Scientist: The target is a tRNA-binding protein from the Terrabacteria group: MGATSEDFQRLDIRVGKIVEVGELAQARKPSYRLTIDFGPLGRRRSVAAAKTNYGRDDLLNRQVVCVFNLPPRRVAGVLSEVLVLAATEADGTLRLLRPDTEAELGSQIT

The starting antibody Fv, numbered sequentially along each chain, is: VH: EVQLVESGAEVKKPGSSVKVSCKASGYTFIKYSIHWVRQAPGQGLEWMGGIVPAFGTPYYAQKFQGRVTITADESTSTAYMELSSLRSEDTAVYYCARVLRGSVTAFDVWGQGTTVTVSS VL: QSALTQPASVSGSLGQSVTISCTGTSSDVDYDYYVSWYQQHPGKAPNLMIYEDYRSSGVSNRFSGSKSGNTASLTISGLQAEDEADYYCSSDALNDLVVFGGGTKLTVL

Folding the sequences together gives this model.
């Protein structure tokens, strides 16, 4: 058998909102450093290679979907605490995931 | 009701190893990282490393790389820290701590500490 | 040498405010803003007081955190006898995922 629902339940996936967008020097891919608000869970840092098709105004206040329980990574000197989920198109373009309508911050994805 | 309960005090000889356990209860074990911090008598806090139990992926402070092994057993909700090649300067209280979800530095629940004494 | 520098001690009188500083060096500290503060009474495990600018659950609003540049500050207002303890800051760093400051002993006069 393939993956089970228990395998999916191991992931901690939450809705957040981008509240800060900053430059990321020396990133190999055009990237932003992000601060993301998860409501009662507080804020977390991340890095996303979204600069080629998103401007700062497109990202600020945008809801996103993030994985909380992966090992933290350092990207171009910046700590990335959570993984921002995106669809990757055939040409490598990232399309950020978000709820269809605005969700309560910190909501779990099930 | 969230608790981390550590194993009992240890007295060890130089050159031996010690393995401290940290039993977690009251929360979903695989959703949080567990880190290890030690404190020598009269000294400050010193970070040793941590683990993400969901993936079994440990990470270590540079000072302890090669001497420390951190593991987790999901079936018992228990994390372990093993320190090898013990020296007298390893005499300390060893804490496990839970990291707030998705954080790196916010240790929101601590074990009571395990005293390890290294003497000949 | 810790990448986070704290004064060895500070003191204050009952009812006054004190501030404890935590300064990162430029070579080893990620200047990202996630500084955590811990209180430790003798013989006890540390207790998380502040992470970033949030108070941990159950922590009095007499405790507040702030950051300016590479210096984070813990401010304790309305000082009480039980606030006498050791205080540690922590942050991520370039070489290690977590570093602690050297600690500050707070004496309540």
């Amino acid at each position: 058998m393939g993956a089970t629902s228990e395998d999916f339940q191991r992931l901690d996936i939450r809705v957040g909102k981008i509240v800060e967008v900053g430059e990321l020097a020396q990133a190999r891919k055009p990237s932003y450093r992000l601060t993301i608000d998860f409501g009662p869970l507080g804020r977390r840092r991340s890095v996303a290679a979204a600069k080629t098709n998103y401007g700062r105004d497109d990202l600020l206040n945008r809801q996103v979907v993030c994985v909380f329980n992966l090992p933290p990574r350092r990207v171009a000197g910046v700590l990335s605490e959570v993984l921002v989920l995106a669809a990757t198109e055939a040409d490598g373009t990232l399309r950020l995931l978000r709820p269809d309508t605005e969700a309560e911050l910190g909501s779990q994805i099930t | 009701e969230v608790q981390l309960v550590e194993s009992g005090a240890e007295v060890k000889k130089p050159g031996s190893s010690v393995k401290v356990s940290c039993k977690a209860s009251g929360y979903t074990f695989i959703k949080y990282s567990i880190h290890w911090v030690r404190q020598a008598p009269g000294q400050g806090l010193e970070w040793m490393g941590g683990i993400v139990p969901a993936f079994g992926t440990p990470y270590y402070a540079q000072k302890f790389q090669g001497r420390v092994t951190i593991t987790a057993d999901e079936s018992t909700s228990t994390a372990y820290m093993e320190l090898s090649s013990l020296r007298s300067e390893d005499t300390a209280v060893y804490y496990c701590a839970r990291v707030l979800r998705g954080s790196v530095t916010a240790f929101d629940v601590w074990g009571q500490g395990t005293t390890v004494t290294v003497s000949s | 040498q810790s990448a986070l520098t704290q004064p060895a001690s500070v003191s204050g009188s009952l009812g006054q405010s004190v501030t404890i500083s935590c300064t990162g060096t430029s070579s080893d500290v990620d200047y990202d803003y996630y500084v955590s503060w811990y209180q430790q009474h003798p013989g006890k495990a540390p207790n998380l007081m502040i992470y970033e600018d949030y108070r941990s659950s159950g922590v009095s609003n007499r405790f507040s955190g702030s950051k300016s540049g590479n210096t984070a500050s813990l401010t304790i207002s309305g000082l009480q006898a039980e606030d006498e303890a050791d205080y540690y800051c922590s942050s991520d760093a370039l070489n290690d995922l977590v570093v602690f400051g050297g600690g500050t002993k707070l004496t309540v006069l």

Colleague: All the structures and outcomes here are computational predictions, not measurements.

Scientist: Heavy Ile30 in CDR-H1 rests against target Arg10, and its backbone hydrogen-bonds to target Asn69. Tell me what I30L does to affinity.

Colleague: Leaves it about unchanged, by prediction. Leucine, similarly sized and hydrophobic, keeps both contacts. The starting design remains the parent.

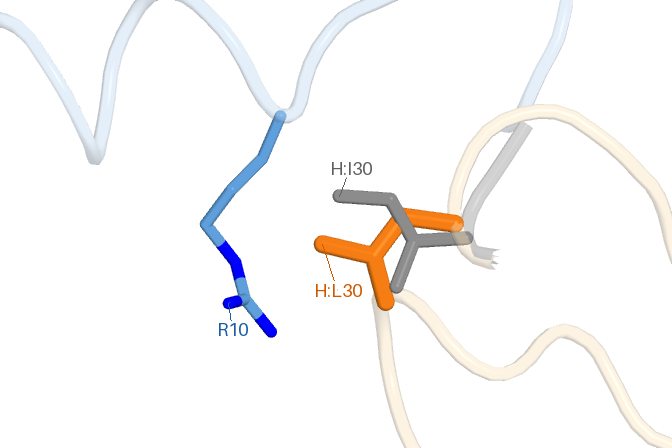
Heavy I30L beside target Arg10, with the old side chain gray, the new one orange and the target blue. In every panel, a dashed line is a polar contact in that particular model; the text follows the consensus of the predictions, so the two can differ.

Scientist: Heavy Arg101 in CDR-H3 salt-bridges target Asp12, touches Phe68, lies near Arg14 and makes a backbone hydrogen bond to Arg44. Is R101W deleterious to binding?

Colleague: Yes, it is predicted to be severely so. No reliable pose emerges, so I can only infer that the broad, rigid ring fits poorly.

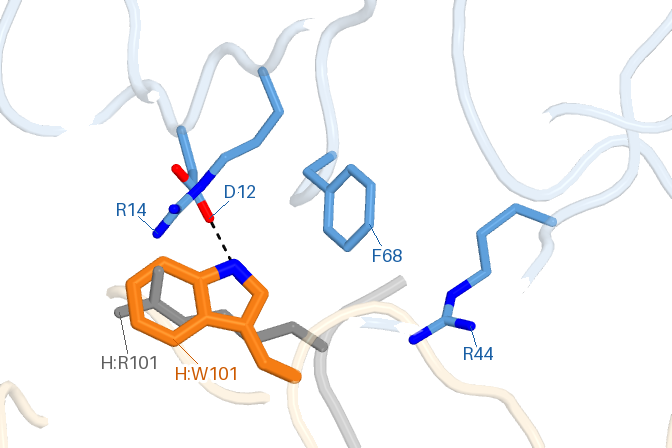
Heavy R101W with target Asp12, Arg14, Arg44 and Phe68.

Scientist: Suppose someone swaps in heavy R101G, removing that salt-bridging side chain altogether. Is that an upgrade?

Colleague: Yes, a predicted upgrade, and it becomes the parent. Glycine keeps the backbone bond to target Arg44, although heavy Lys31 loses its bond to target Leu11. Relief from crowding, or from repulsion by target Arg14, may outweigh the lost salt bridge.

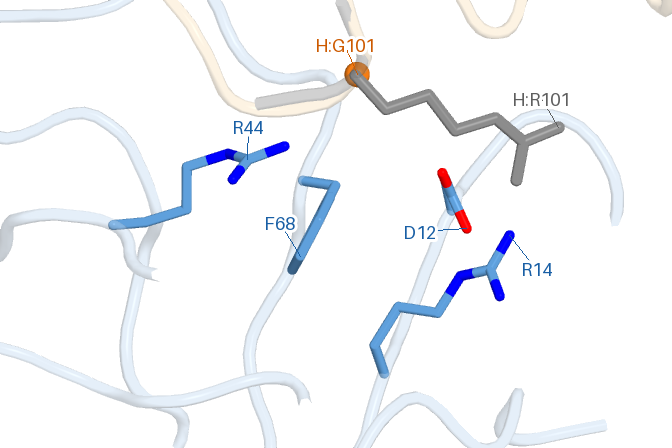
Heavy R101G with target Asp12, Arg14, Arg44 and Phe68.

Scientist: Light Tyr34 in CDR-L1 now lies along target Arg43, Arg44 and Arg45, hydrogen-bonding to their backbone, and touches Glu81. Which direction does affinity move with Y34T?

Colleague: Predicted affinity stays about where it is. Threonine reaches only target Arg45. Light Asp53 loses a salt bridge to target Arg43, but light Asp32 gains one to target Arg33, which may compensate.

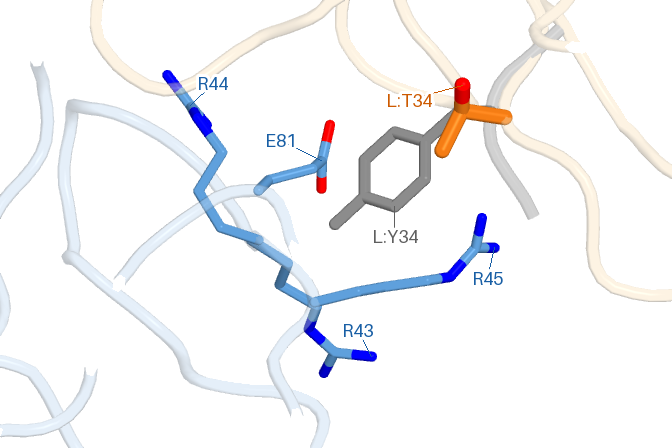
Light Y34T with target Arg43, Arg44, Arg45 and Glu81.

Scientist: Back at heavy Ile30, against target Arg10 and Asn69, does I30Q make this a better binder?

Colleague: No, a worse one in the prediction. Glutamine only grazes those residues. Its flexible, polar side chain may seat the loop less well, costing the backbone bond that leucine preserves.

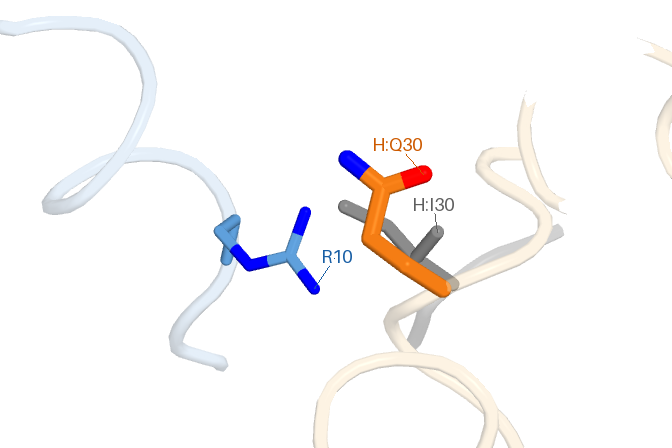
Heavy I30Q beside target Arg10.

Scientist: Light Tyr34 lines the target's Arg43 to Arg45 stretch, while light Tyr54 in CDR-L2 touches target Gly42 and Arg43, hydrogen-bonding to the latter. Evaluate the effect of Y34D/Y54E.

Colleague: Computed affinity decreases sharply. Light Asp34 salt-bridges target Arg45 but sits near the negative Glu81, and light Glu54 hardly reaches target Gly42. Light Asp32 and Asp53 gain and lose salt bridges as with Y34T. Added charge probably cannot replace both rings, though I can't apportion the blame.

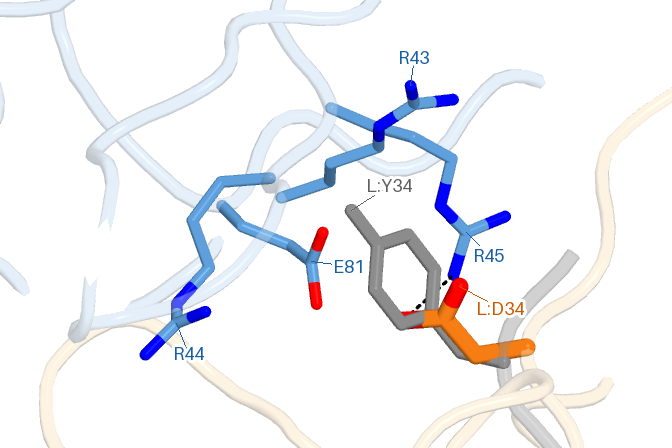
Light Y34D with target Arg43, Arg44, Arg45 and Glu81.

Scientist: Heavy Val52 in CDR-H2 contacts target Pro71, and the backbone of heavy Gly102 in CDR-H3 bonds to target Arg44. Tell me what V52Q/G102D does to affinity.

Colleague: Lowers it greatly, as modelled. Heavy Gln52 meets target Asn69 instead, heavy Asp102 merely brushes target Arg44 and Phe68, and heavy Ile30 loses its backbone bond. New hydrogen bonds elsewhere don't rescue it. Position 102 may lack room for a side chain, but either mutation could be responsible.

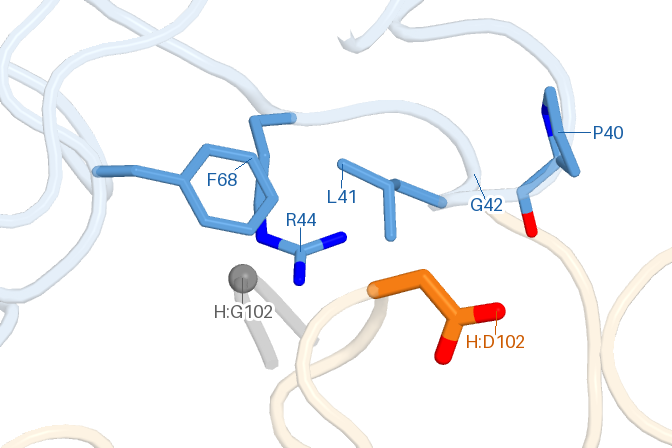
Heavy G102D near target Leu41, Arg44 and Phe68, with the old binder laid onto the new pose.

Scientist: Heavy Ile30 contacts target Arg10 and Asn69, whereas light Tyr31 in CDR-L1 just skims target Arg33. Is heavy I30T/light Y31D deleterious?

Colleague: No, it is predicted to be neutral. Heavy Thr30 gives up the packing but keeps the backbone bond to target Asn69, suggesting that bond matters more. Light Asp31 finds no lasting partner. Light Tyr51 and Glu52 gain bonds to the target backbone as light Tyr34 loses some, perhaps an even trade.

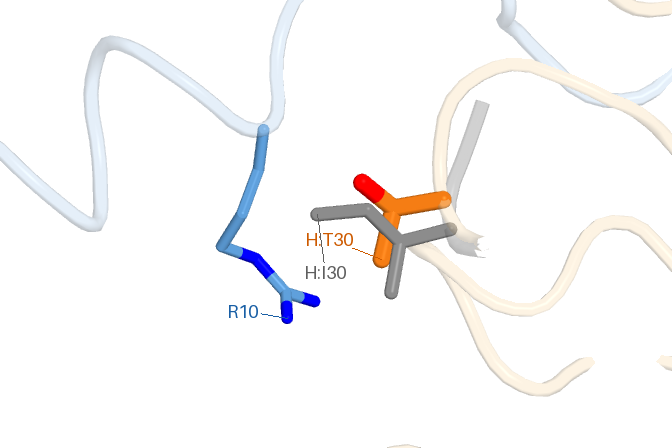
Heavy I30T beside target Arg10.

Scientist: Suppose light Y34G removes the ring lying along target Arg43 to Arg45. Is that an upgrade for binding?

Colleague: No, a predicted downgrade. Glycine makes no stable contact, and a new salt bridge from light Asp30 to target Arg45 doesn't make up for it. Since threonine is tolerated, the position seems to need some packing, or a less flexible backbone than glycine gives.

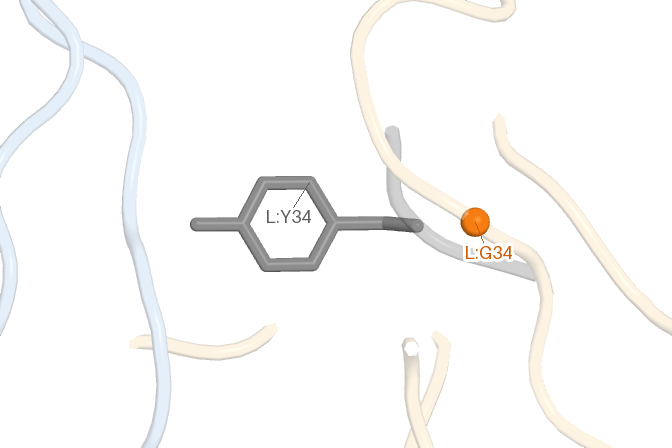
Light Y34G, with the old binder laid onto the new pose and no target residue close enough to draw.

Scientist: Heavy Phe55 in CDR-H2 leans on target Leu70. Which direction does affinity move with F55Q?

Colleague: Nowhere much, in the model. Glutamine settles against target Pro71, and light Asp30 gains a salt bridge to target Arg33. The aromatic ring looks dispensable here.

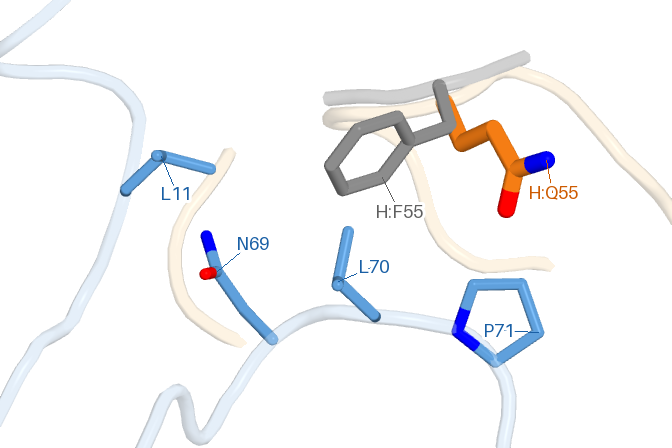
Heavy F55Q with target Leu11, Asn69, Leu70 and Pro71.

Scientist: Heavy Gly101 offers only its backbone bond to target Arg44. Does G101L make this a better binder?

Colleague: No, predicted binding is much the same. Leucine keeps the bond and adds contact with target Phe68. Light Asp32 gains a salt bridge, while light Tyr34 loses part of its hold. Position 101 apparently accepts a moderate, uncharged side chain more readily than arginine or tryptophan.

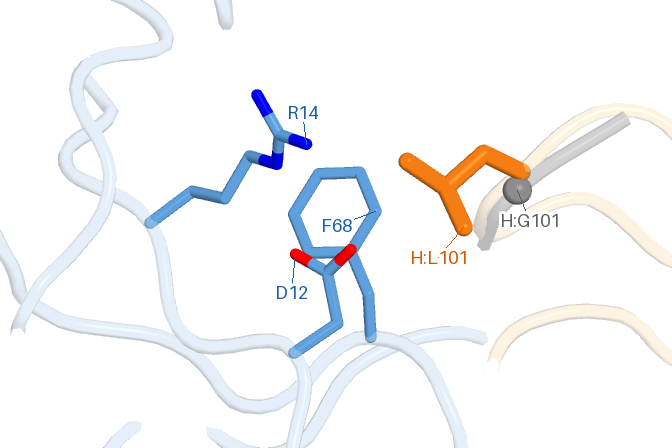
Heavy G101L with target Asp12, Arg14 and Phe68.

Scientist: Heavy Gly102 bonds to target Arg44, and light Leu97 in CDR-L3 sits against target Pro72. Evaluate heavy G102K/light L97F.

Colleague: Predicted affinity decreases steeply, and there is no trustworthy pose to read contacts from. Both residues grow, so crowding is plausible at either site.

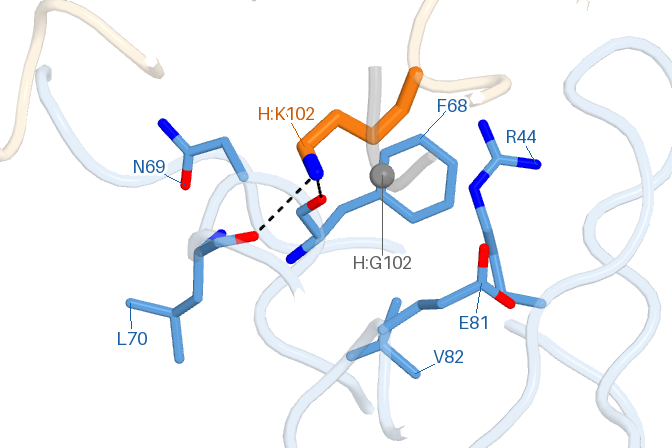
Heavy G102K with target Arg44, Phe68, Leu70 and Glu81.

Scientist: Light Tyr34 both packs against target Arg43 to Arg45 and hydrogen-bonds to their backbone. Tell me what Y34F does to affinity.

Colleague: Raises it, by prediction, so it joins heavy R101G in the parent. Phenylalanine still lies along those arginines, without the hydrogen bonds or the contact with target Glu81, and heavy Val104 slips off target Leu79. The hydroxyl's bonds may not have repaid the cost of stripping away its water.

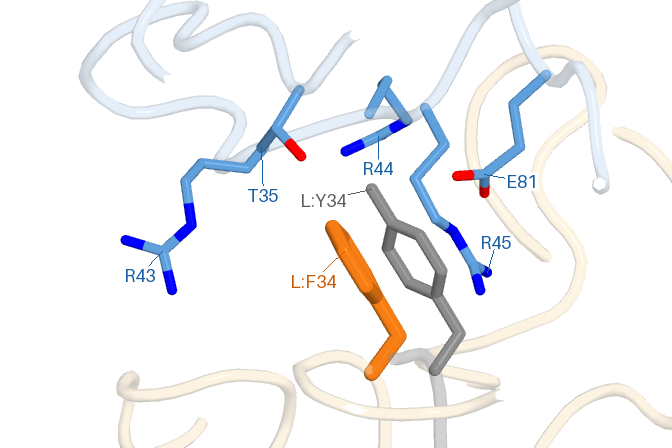
Light Y34F with target Thr35, Arg43, Arg44, Arg45 and Glu81.

Scientist: In this parent, heavy Gly102 bonds backbone to backbone with target Phe68, and light Tyr54 touches target Gly42. Is heavy G102L/light Y54N deleterious?

Colleague: Yes, strongly deleterious to predicted binding, with no dependable placement of the antibody. Such a close backbone approach may require glycine, though losing the tyrosine could also contribute.

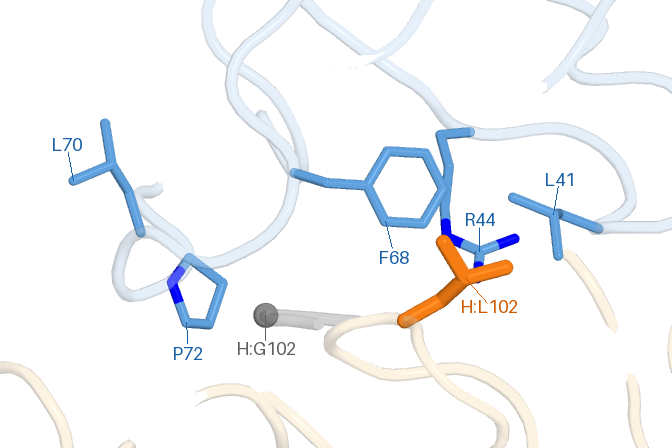
Heavy G102L near target Leu41, Arg44 and Phe68, with the variant laid onto the earlier design's pose.

Scientist: Heavy Phe55 now contacts target Leu11, Asn69 and Leu70, with heavy Gly102 against target Phe68. Would F55S/G102I be an upgrade?

Colleague: No, a large predicted downgrade, again without a settled pose. Because position 55 tolerates glutamine in an earlier parent, I suspect the branched isoleucine more, but this variant doesn't separate the two.

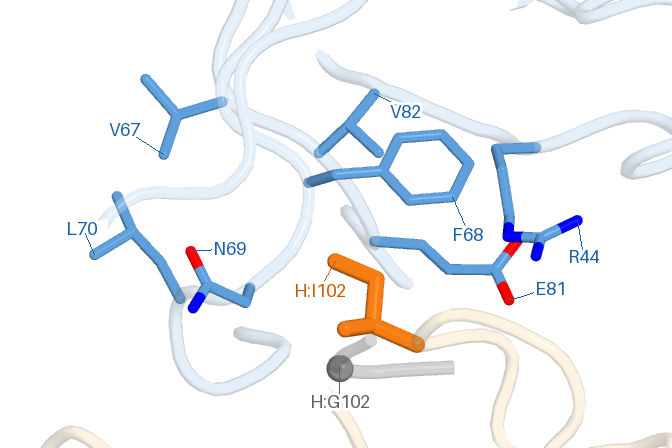
Heavy G102I with target Arg44, Phe68, Glu81 and Val82.

Scientist: Heavy Ala54 in CDR-H2 makes a backbone bond to target Arg10, next to heavy Phe55 on target Leu11, Asn69 and Leu70. Which direction does affinity move with A54L/F55L?

Colleague: Upward in the prediction, and both mutations enter the parent. Heavy Leu54 trades the bond for packing against target Arg10 and Asn69, while heavy Leu55 meets target Pro71. Heavy Tyr59 and Gly102 gain hydrogen bonds to target Pro72 and Arg44 respectively, and heavy Val104 regains target Leu79. The pair may spread hydrophobic bulk more snugly, but neither earns the credit alone.

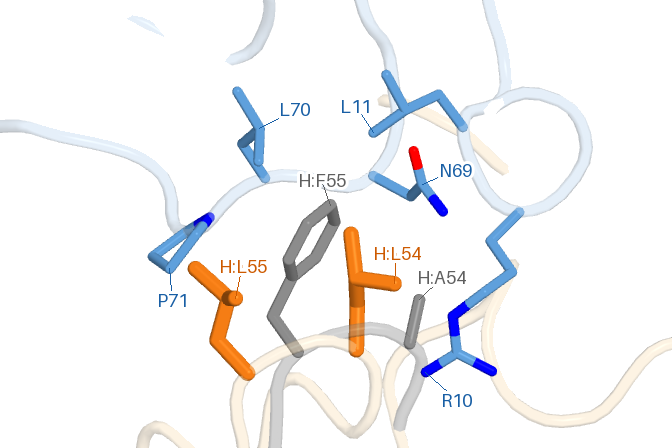
Heavy A54L/F55L with target Arg10, Leu11, Asn69, Leu70 and Pro71.

Scientist: With heavy Leu55 resting on target Pro71, does L55I make this a better binder?

Colleague: No, it is modelled as about equal. Isoleucine touches both target Leu70 and Pro71, but heavy Thr57 loses contact with that proline, possibly cancelling the gain.

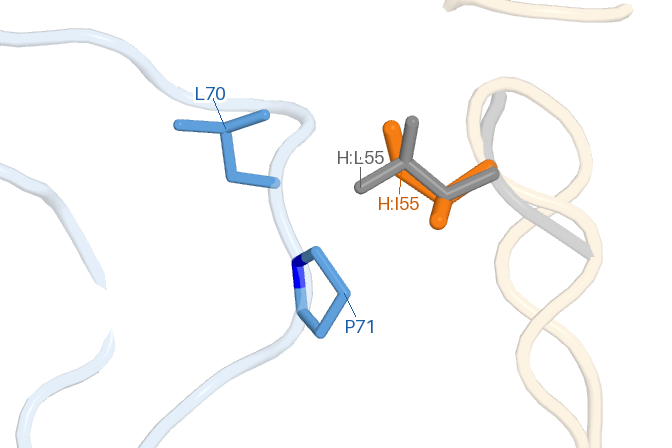
Heavy L55I with target Leu70 and Pro71.

Scientist: Light Asp32 in CDR-L1 salt-bridges target Arg33 but lies near the negative Glu20. Evaluate the effect of D32N.

Colleague: No discernible effect on predicted affinity. Asparagine only skirts target Glu20, Arg33 and Arg45, so an attraction and a repulsion probably vanish together. CDR-H3 also exchanges contacts, losing some with target Arg44 and Pro72 and gaining others with Leu41 and Phe68.

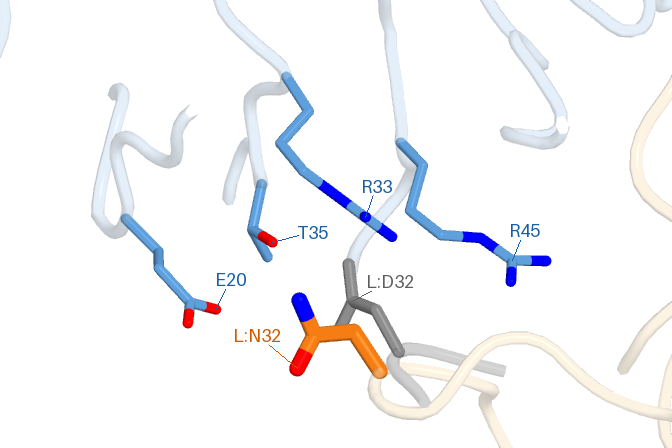
Light D32N with target Glu20, Arg33, Thr35 and Arg45.

Scientist: Which design comes out best overall?

Colleague: The one carrying heavy A54L/F55L/R101G and light Y34F. It is predicted to bind far better than the start, with a confidently modelled interface. Its sequence is: VH: EVQLVESGAEVKKPGSSVKVSCKASGYTFIKYSIHWVRQAPGQGLEWMGGIVPLLGTPYYAQKFQGRVTITADESTSTAYMELSSLRSEDTAVYYCARVLGGSVTAFDVWGQGTTVTVSS VL: QSALTQPASVSGSLGQSVTISCTGTSSDVDYDYFVSWYQQHPGKAPNLMIYEDYRSSGVSNRFSGSKSGNTASLTISGLQAEDEADYYCSSDALNDLVVFGGGTKLTVL

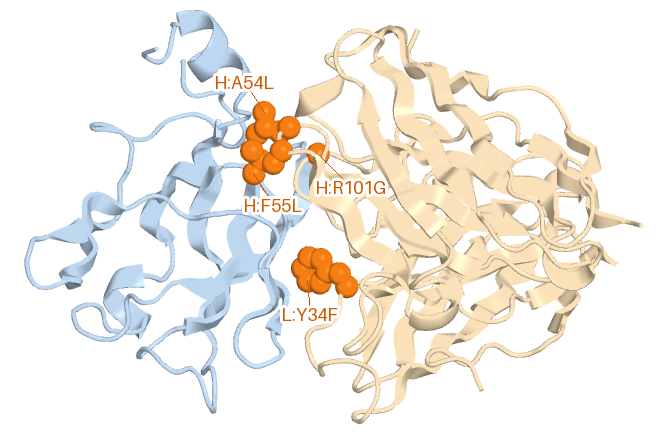
The final complex, with the target pale blue, the binder pale orange and side chains that differ from the start as orange spheres.

Scientist: So what does this target want from a binder?

Colleague: The predictions favor a compact CDR-H3 whose backbone can reach target Arg44 and Phe68. That means glycine at heavy 101, with leucine tolerated, and probably glycine at heavy 102, while heavy Val104 covers target Pro72, Leu79 and Glu81. They favor aliphatic side chains at heavy 54 and 55, taken together, against target Arg10, Asn69 and Pro71. At heavy 30, isoleucine, leucine or threonine preserves the backbone bond to target Asn69. At light 34, a ring without a hydroxyl does best along target Arg43 to Arg45.

Around these, acidic residues meet the target's arginines: heavy Glu74 pairs with Arg10, light Asp30 and Asp32 with Arg33, light Asp53 with Arg43, and light Asp92 with Arg45, though the charge at light 32 appears dispensable.

The predictions disfavor tryptophan or arginine at heavy 101, glutamine at heavy 30 and glycine at light 34. Every variant replacing heavy Gly102 or light Tyr54 also fares far worse, but each carries a second mutation, so keeping those two is a precaution based on inference.